Mutating a nanobody against a DUF2513 protein

The target is a DUF2513 domain-containing protein from Alteromonadaceae.

Target sequence: MKPNIEYTAQILDKFESCEQPQLSFVELWNSFVLQEDSNEFVFHFRLLVENGLISRHDMISRPISSLGLHYSSPSDITIFDAQLRLTQQGHDFAKALNNREVLAKLKDGFKEAPFKVIFDGSQQLLTHFFKKKIDSLTAE

Starting nanobody, numbered sequentially along its chain: QVQLQESGGGLVQAGGSLRLSCAASGSISSLDQMGWYRQAPGKQREFVAISHSKQKVTAGSVKGRFTISRDNAKNTVYLQMNSLEPEDTAVYYCNVGTKKGEYWGQGTQVTVSA

Folding the sequences together gives this model.
């Protein structure tokens, strides 16, 4: 299974669209497992935690069972509720992926790039579009 | 298309057991996700358990009491429900997730009396 940037963007957007500062893991699980393959959700969620984008509300990021995903064996998972948040890097990445032009360029130009390259690229693209907007607003 | 037939619900006393079954027919693969959700009156539908390939996922609230299993030859998923409590009273729904979409059963009532 390979990382999917659109799927990643959907998970991160769930946090960005929430008015509360934290999001229930069970609610996140229900939002994605009802509509998508549970293996795809688990794969991406673990990557987001590993890459420092999601943590528990009190900033604990390990073990992953403290975030609600408990393994009794590689094939036997138990879901517990936990309150989750985006880290600063998680918010930065979510903001970049929520920009339609940034997302489109990342999908086209970085399809098979390592995560660090995709993340850095997303930040550079977002900065470019903010600067372009500022130039547009101050040009005249 | 996928068609789902649920069975095994009913009325049981607290501490009792039930076994739910859901047989799937139509365009379904042994690799597709099959599972159970439940909805109590006035509450949101909640996750109970799913089976996908060789993996299973269980809600912590029923871990140790409920066990999901699957017969891939029959495309049938089972939910063994032990040590039932009145709080387990709900309509239990079979769910199948495929690459082409998700499918729901009509639901089977489980009622646990004190």
């Amino acid at each position: 299974m390979k990382p999917n940037i659109e799927y990643t963007a959907q998970i991160l957007d769930k946090f960005e669209s929430c008015e509360q500062p934290q999001l229930s893991f069970v609610e996140l699980w229900n939002s994605f497992v009802l509509q998508e393959d549970s293996n795809e959700f688990v794969f991406h969620f673990r990557l987001l935690v590993e890459n420092g984008l999601i943590s528990r509300h009190d900033m604990i990021s390990r073990p992953i069972s403290s975030l609600g995903l408990h393994y009794s064996s590689p094939s036997d998972i138990t879901i517990f509720d936990a309150q989750l948040r985006l880290t600063q890097q998680g918010h930065d990445f979510a903001k970049a992926l929520n920009n339609r032009e940034v997302l489109a360029k990342l999908k086209d130009g970085f399809k098979e790039a390592p995560f660090k390259v995709i993340f850095d690229g997303s930040q550079q693209l977002l900065t470019h579009f903010f600067k372009k907007k500022i130039d547009s607003l101050t040009a005249e | 298309q996928v068609q789902l037939q649920e069975s095994g619900g009913g009325l049981v006393q607290a501490g009792g057991s039930l076994r739910l079954s859901c047989a799937a027919s139509g365009s379904i693969s042994s690799l597709d996700q099959m599972g159970w959700y439940r909805q109590a009156p006035g509450k949101q539908r909640e996750f109970v358990a799913i089976s996908h390939s060789k993996q299973k996922v269980t809600a912590g609230s029923v871990k140790g009491r409920f066990t999901i299993s699957r017969d891939n030859a029959k495309n049938t998923v089972y939910l063994q429900m032990n040590s039932l409590e009145p709080e387990d009273t709900a309509v239990y729904y079979c769910n199948v997730g495929t690459k082409k979409g998700e499918y729901w059963g009509q639901g089977t009532q489980v009622t646990v009396s004190a």

All structures and binding effects here come from computational prediction, with no laboratory measurement behind them.

We begin with three mutations in the nanobody: Gln55 to Lys and Lys56 to Arg in CDR2, and Glu102 to Ile in CDR3. Gln55 rests on the target's Ser75, Lys56 lies against its Asp76 while pairing backbones with Ser75 and Ile77, and Glu102 grazes its Leu34 and Gln35. The variant is predicted to bind far worse. It has no reliable placement on the target, so contacts cannot tell us why, and the starting design remains our incumbent, the best so far.

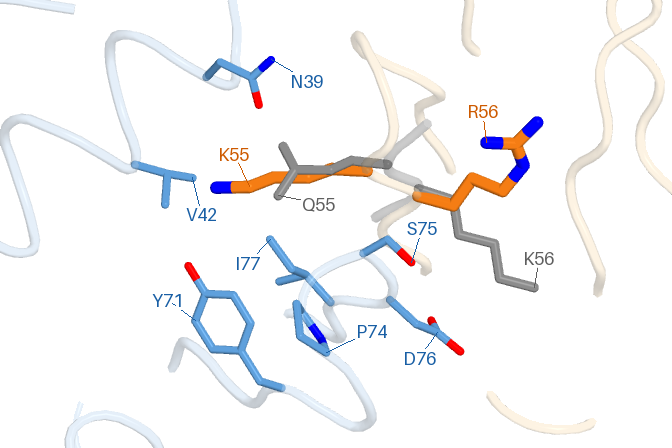
Gln55 to Lys and Lys56 to Arg are overlaid near target Ser75, Asp76 and Ile77, with old side chains gray, new ones orange and target residues blue. These views use one predicted model apiece and draw its polar contacts as dashes; a bond that most other predictions lack is treated as absent in the text.

The next step stays within CDR2: Ile50 to Val, Val57 to Ser and Thr58 to Val. Ile50 and Val57 both lean on target Trp29, Val57 also meets Ile77, and Thr58 pairs its backbone with target Ile77 and Ile79. In silico, this underperforms badly. No convincing complex emerges, perhaps because Trp29 loses hydrophobic cover.

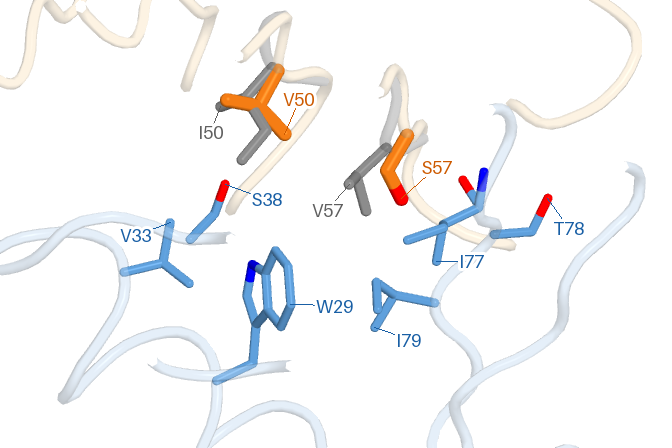
Val57 to Ser and Ile50 to Val are overlaid near target Trp29 and Ile77.

Now take Val57 to Glu alone, at the position touching target Trp29 and Ile77. Predicted binding is much worse, with no dependable pose. The likely cost is putting a charge against a hydrophobic patch.

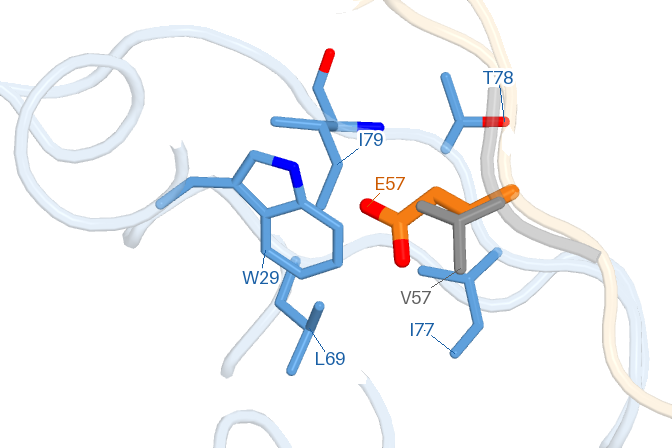
Val57 to Glu is overlaid near target Trp29, Ile77 and Ile79.

Next come Lys56 to Arg, Thr58 to Val and Glu102 to Asp. The first two positions pair with the target's backbone between Ser75 and Ile79, while the third brushes its Leu34 and Gln35. The combination underperforms in silico, and its placement is uncertain, which leaves the cause open.

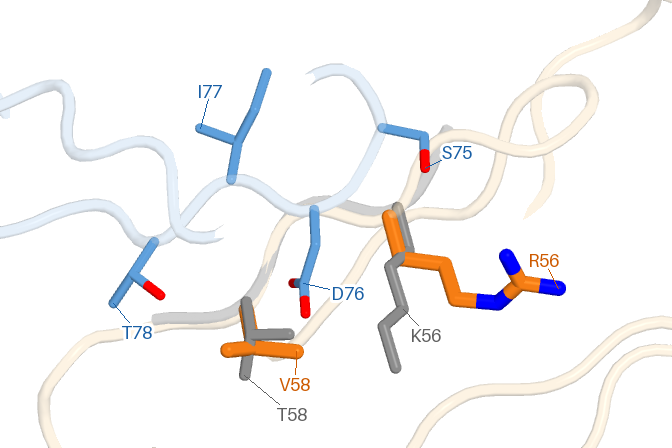
Lys56 to Arg and Thr58 to Val are overlaid near target Asp76 and Thr78.

We then try Lys56 to Arg, Val57 to Ile and Glu102 to Ser, at positions facing target Asp76, Trp29 and Leu34, respectively. This design is predicted to bind better and becomes the incumbent. Arg56 keeps the backbone pairing and adds a salt bridge to target Asp76, while Ile57 reaches Ile79 as well as Trp29 and Ile77. Ser102 only skims target Leu34. Charge pairing and fuller hydrophobic contact are both plausible reasons, though this step cannot separate them.

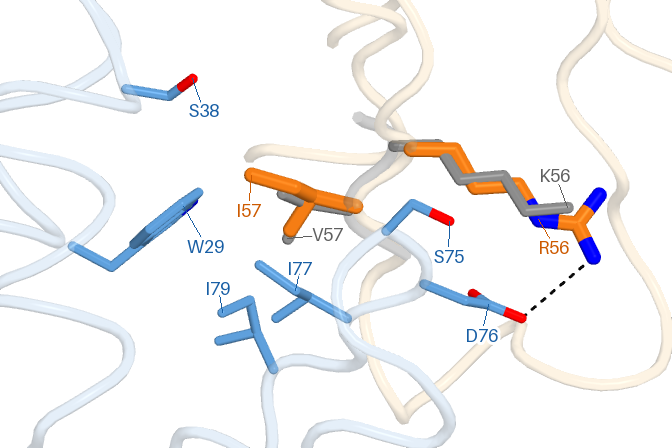
Lys56 to Arg and Val57 to Ile appear with target Trp29, Asp76, Ile77 and Ile79.

On that background we make His52 to Arg in CDR2, with Gly97 to Tyr and Ser102 to Asp in CDR3. His52 hydrogen-bonds to target Asn39, Gly97 has no lasting contact, and Ser102 skims target Leu34. The prediction is for far worse binding. Without a trustworthy pose, we cannot single out a culprit.

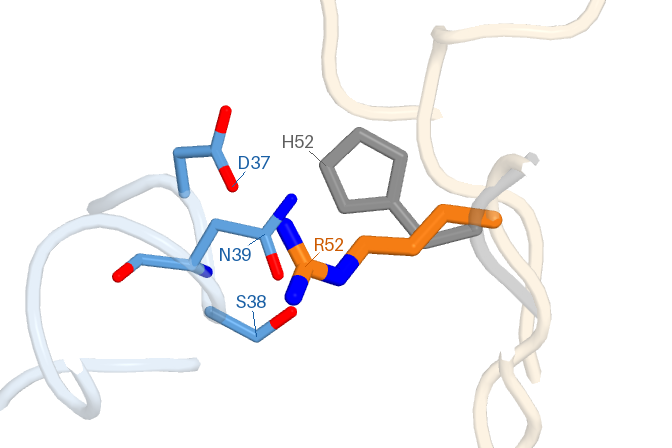
His52 to Arg is overlaid near target Asp37, Ser38 and Asn39.

Consider Gln33 to Leu in CDR1, together with Gln55 to Leu and Thr58 to Tyr. In the incumbent, Gln33 hydrogen-bonds to target Ser38, Gln55 to the backbone of target Pro74, and Thr58 takes part in the backbone pairing. The variant underperforms heavily in silico and finds no clear binding mode. Losing the glutamines' polar groups may contribute.

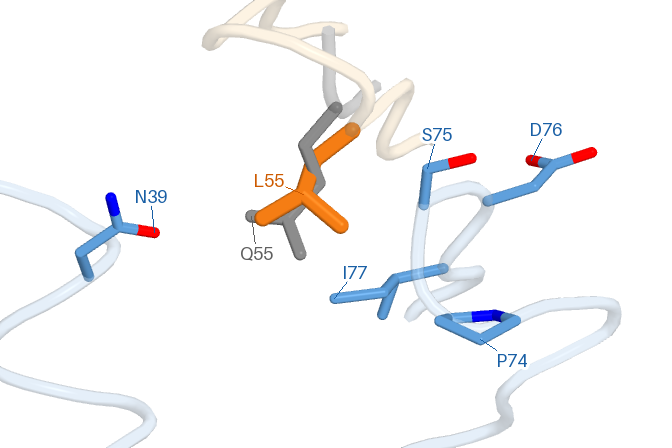
Gln55 to Leu is overlaid near target Pro74, Ser75 and Ile77.

The following step pairs Arg56 to Lys with Ser102 to Ala, changing the partner of target Asp76 and the light contact with target Leu34. Predicted binding is about the same, so the incumbent stays. Lys56 loses the salt bridge but holds the backbone pairing, and Ala102 remains peripheral. That suggests the bridge is dispensable, and that the earlier gain owes more to Ile57 or to removing Glu102.

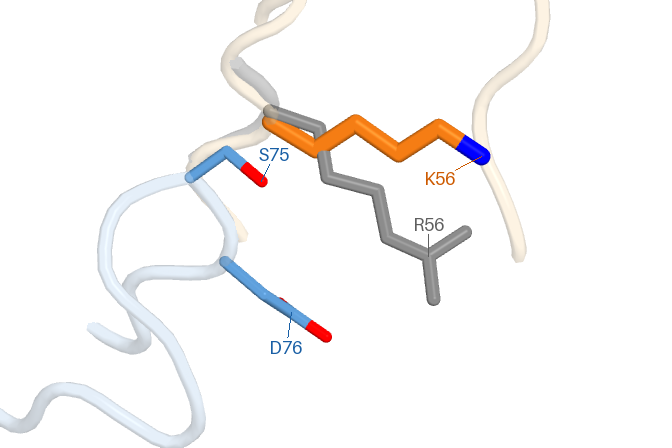
Arg56 to Lys appears with target Ser75 and Asp76.

What about Gln33 to Gly? The glutamine bonds to both the side chain and the backbone of target Ser38. This mutant is predicted to bind far worse. Glycine makes no stable contact, and the binder's His52 also lets go of target Asn39, so position 33 may steady this whole region.

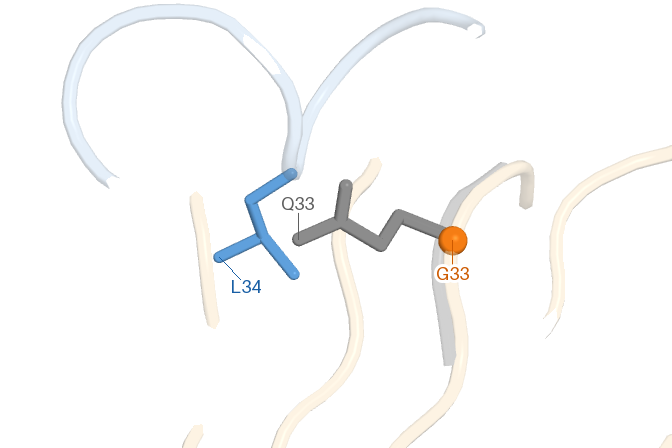
Gln33 to Gly is shown in overlay with target Leu34.

We turn to Gln55 to Glu, where the amide bonds to the backbone of target Pro74 and lies against Ser75 and Ile77. It underperforms by a wide margin in silico, with no credible pose. Since the shape hardly changes, charge is the likely problem, possibly through repulsion from target Asp76. Glutamate also cannot donate the amide's hydrogen bond.

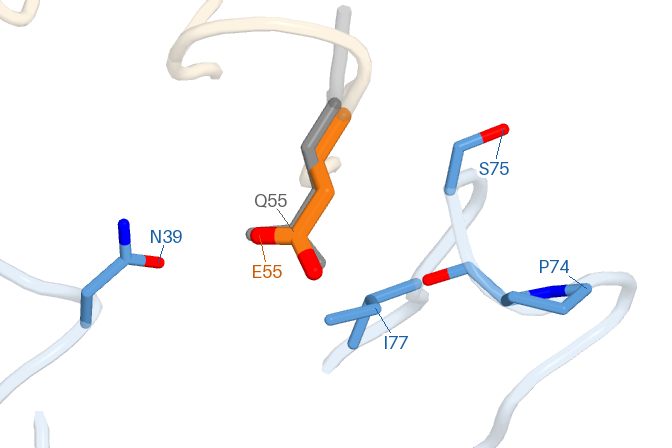
Gln55 to Glu is overlaid near target Pro74, Ser75 and Ile77.

Now we combine Ile57 to Leu and Thr58 to Ile. Ile57 nestles among target Trp29, Ile77 and Ile79, with Thr58 pairing backbones alongside. Binding is predicted to be much worse, and the complex is unresolved. Side-chain shape may matter at 57, or the hydroxyl at 58, but we cannot tell which.

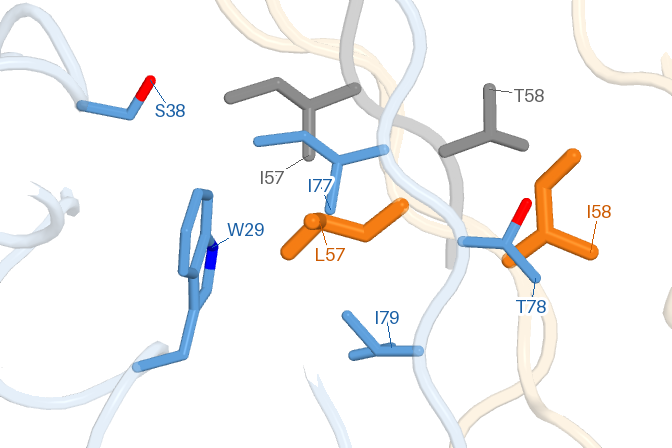
Ile57 to Leu and Thr58 to Ile appear with target Trp29, Ile77, Thr78 and Ile79.

Gln33 to Ala returns us to the hydrogen bonds with target Ser38. The mutant underperforms in silico, though less severely than the glycine version. Alanine also has no persistent contact, which suggests that this position needs both length and a polar tip.

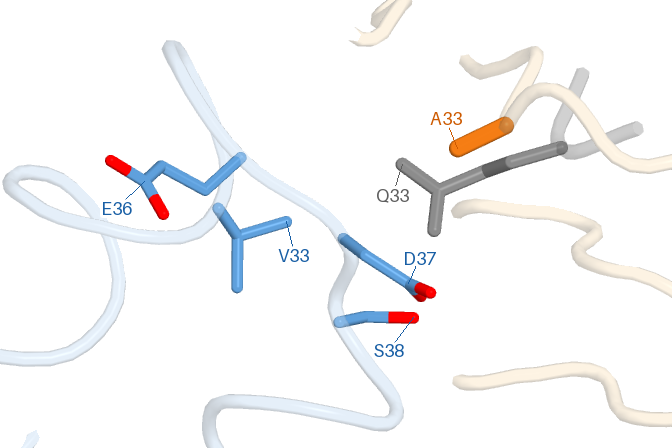
Gln33 to Ala appears with target Val33, Asp37 and Ser38.

Next are Ile50 to Thr, Ile57 to Ala and Ala59 to Gly, all in CDR2. Ile57 covers the target's hydrophobic patch, Ile50 now only grazes its Trp29, Val33 and Ser38, and Ala59 brushes its Thr78 and Ile79. The result is far worse predicted binding. Thr50 makes no regular contact, Ala57 no longer reaches target Ile79, and hydrogen bonds to target Asn39 and the Ser38 backbone disappear. Removing this much bulk probably loosens the neighboring polar contacts too.

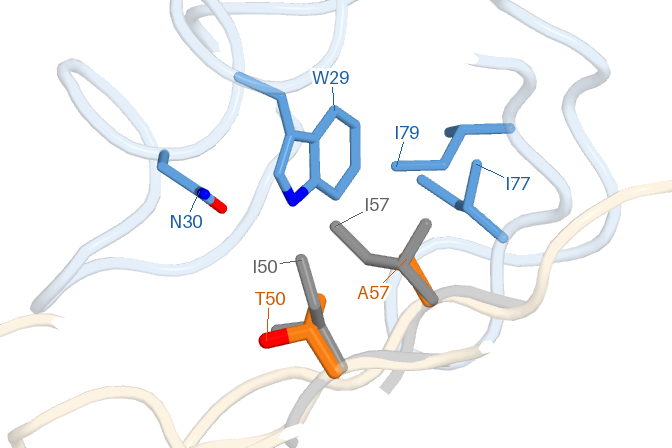
Ile57 to Ala and Ile50 to Thr are shown in overlay with target Trp29, Ile77 and Ile79.

Then we make Gln33 to Glu and His52 to Arg, changing the partners of target Ser38 and Asn39. The pair outperforms the incumbent in silico, and both mutations carry forward. Glu33 preserves the bonds to Ser38 and presses against it and target Asp37, despite the aspartate's like charge. Arg52 bonds to both Ser38 and Asn39. Its positive charge may offset the neighboring acids, but neither mutation is tested alone. Notice that the same arginine appeared earlier in a losing combination.

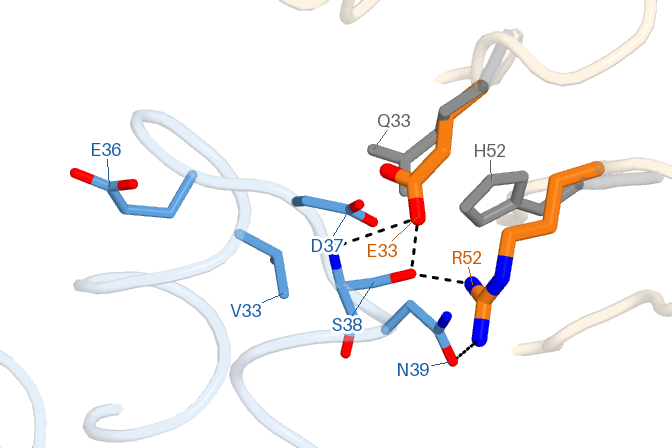
Gln33 to Glu and His52 to Arg appear with target Asp37, Ser38 and Asn39.

In CDR3 we try Gly97 to Lys, where glycine has no consistent partner. The mutant is predicted to bind better and takes over as incumbent. Lys97 hydrogen-bonds to the backbone of target Val33 and lies along Gln35 and Glu36, while the binder's framework Phe47 gains contact with Val33. Glu33 and Gln55 give up some contacts, but the lysine's reach to new surface apparently outweighs that.

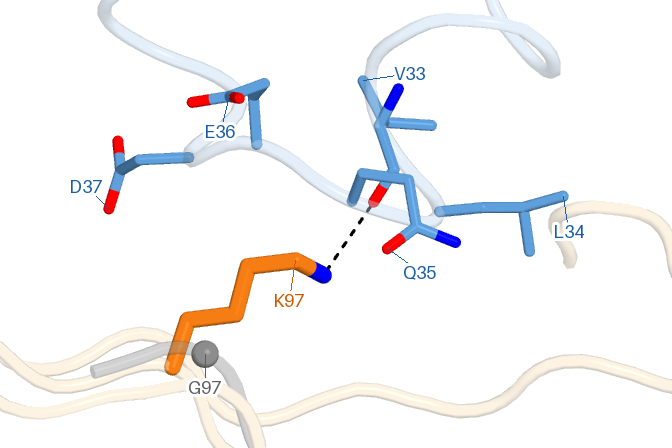
Gly97 to Lys appears with target Val33, Gln35 and Glu36.

Back in CDR2, we make Arg52 to Asn and Gln55 to Asn. Arg52 by now forms a salt bridge with target Asp37 besides bonding to Asn39, and Gln55 rests on target Ser75. The designs are roughly level in silico, and we keep the incumbent. Asn52 bonds to target Ser38 and Asn39, while Asn55 bonds to Asn39 and touches Ile77. These contacts may compensate for the lost bridge.

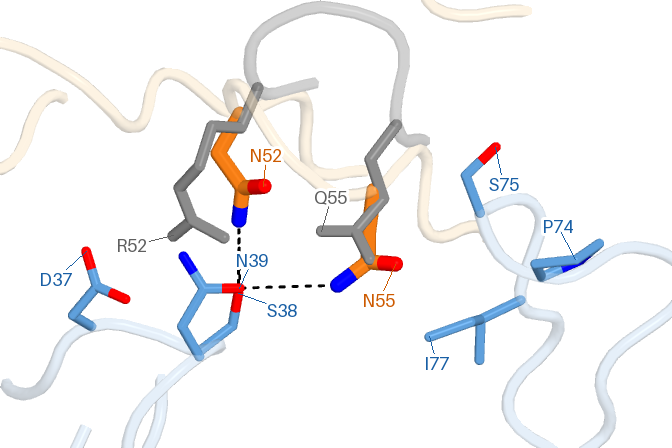
Gln55 to Asn and Arg52 to Asn appear with target Ser38, Asn39 and Ile77.

Another step joins Arg52 to His, Ile57 to Arg and Ser102 to Asp. The old residues respectively engage target Asp37 and Asn39, cover the Trp29 patch and skim Leu34. Predicted binding falls sharply, and no reliable pose is found. A charge at 57 is the natural suspect, given the earlier glutamate there.

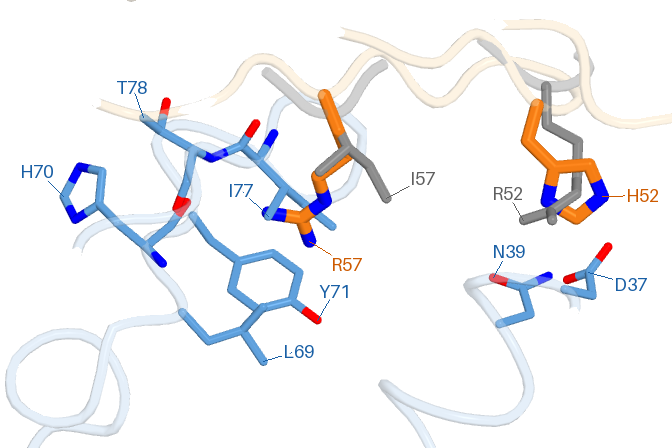
Ile57 to Arg and Arg52 to His are overlaid near target Asp37, Asn39 and Ile77.

Now take Ile57 to Asp, Thr58 to Ser and Ala59 to Val, in the stretch running beside target Ile77 to Ile79. This variant greatly underperforms in silico. The nanobody slips: Asp57 moves to target Ser75, Ser58 pairs with Ser75 and Ile77, and Val59 takes over Trp29 and Ile77. Arg52 also loses its bridge to target Asp37. One reading is that the strand slides to give the patch a hydrophobic partner again.

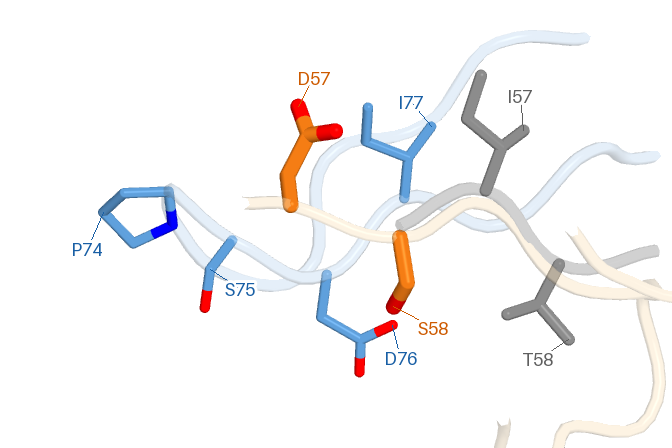
Ile57 to Asp and Thr58 to Ser are shown in overlay with target Ser75, Asp76 and Ile77.

The best design overall therefore carries Gln33 to Glu, His52 to Arg, Lys56 to Arg, Val57 to Ile, Gly97 to Lys and Glu102 to Ser, and it is predicted to bind far better than the start.

Final sequence: QVQLQESGGGLVQAGGSLRLSCAASGSISSLDEMGWYRQAPGKQREFVAISRSKQRITAGSVKGRFTISRDNAKNTVYLQMNSLEPEDTAVYYCNVKTKKGSYWGQGTQVTVSA

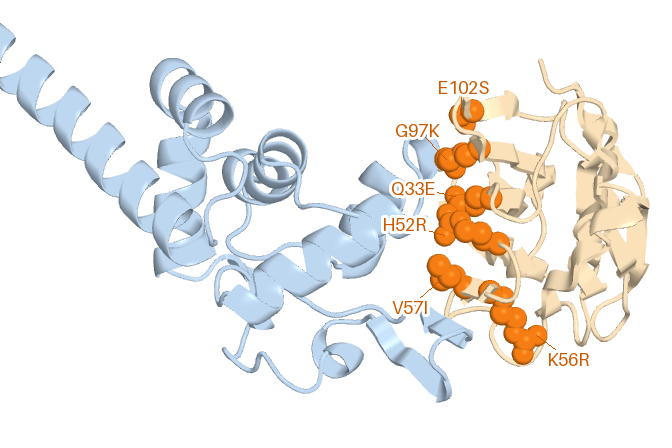
The whole complex shows the target in pale blue and the nanobody in pale orange, with mutated side chains as orange spheres.

So what does this target want? The predictions favor a binder whose residues 56, 58 and 60 pair backbones with target Ser75, Ile77 and Ile79, presenting a branched hydrophobic side chain at 57, preferably isoleucine, to the Trp29 patch. Either lysine or arginine serves at 56. The unmutated framework contributes too: Phe47 meets the same patch, Tyr37, Arg45 and Trp104 surround target Leu34, and Lys63 bridges to target Asp76.

On the polar side, the predictions favor glutamine or, alongside Arg52, glutamate at binder position 33 to hold target Ser38, a hydrogen-bonding residue at 52 for target Asn39, a neutral amide at 55, and lysine at 97 to reach the backbone of target Val33. They disfavor shortening the binder's residue 33, an acid at 55 and charge at 57. Keeping Thr58 also looks prudent, since every variant replacing it underperforms in silico, although it is never changed alone.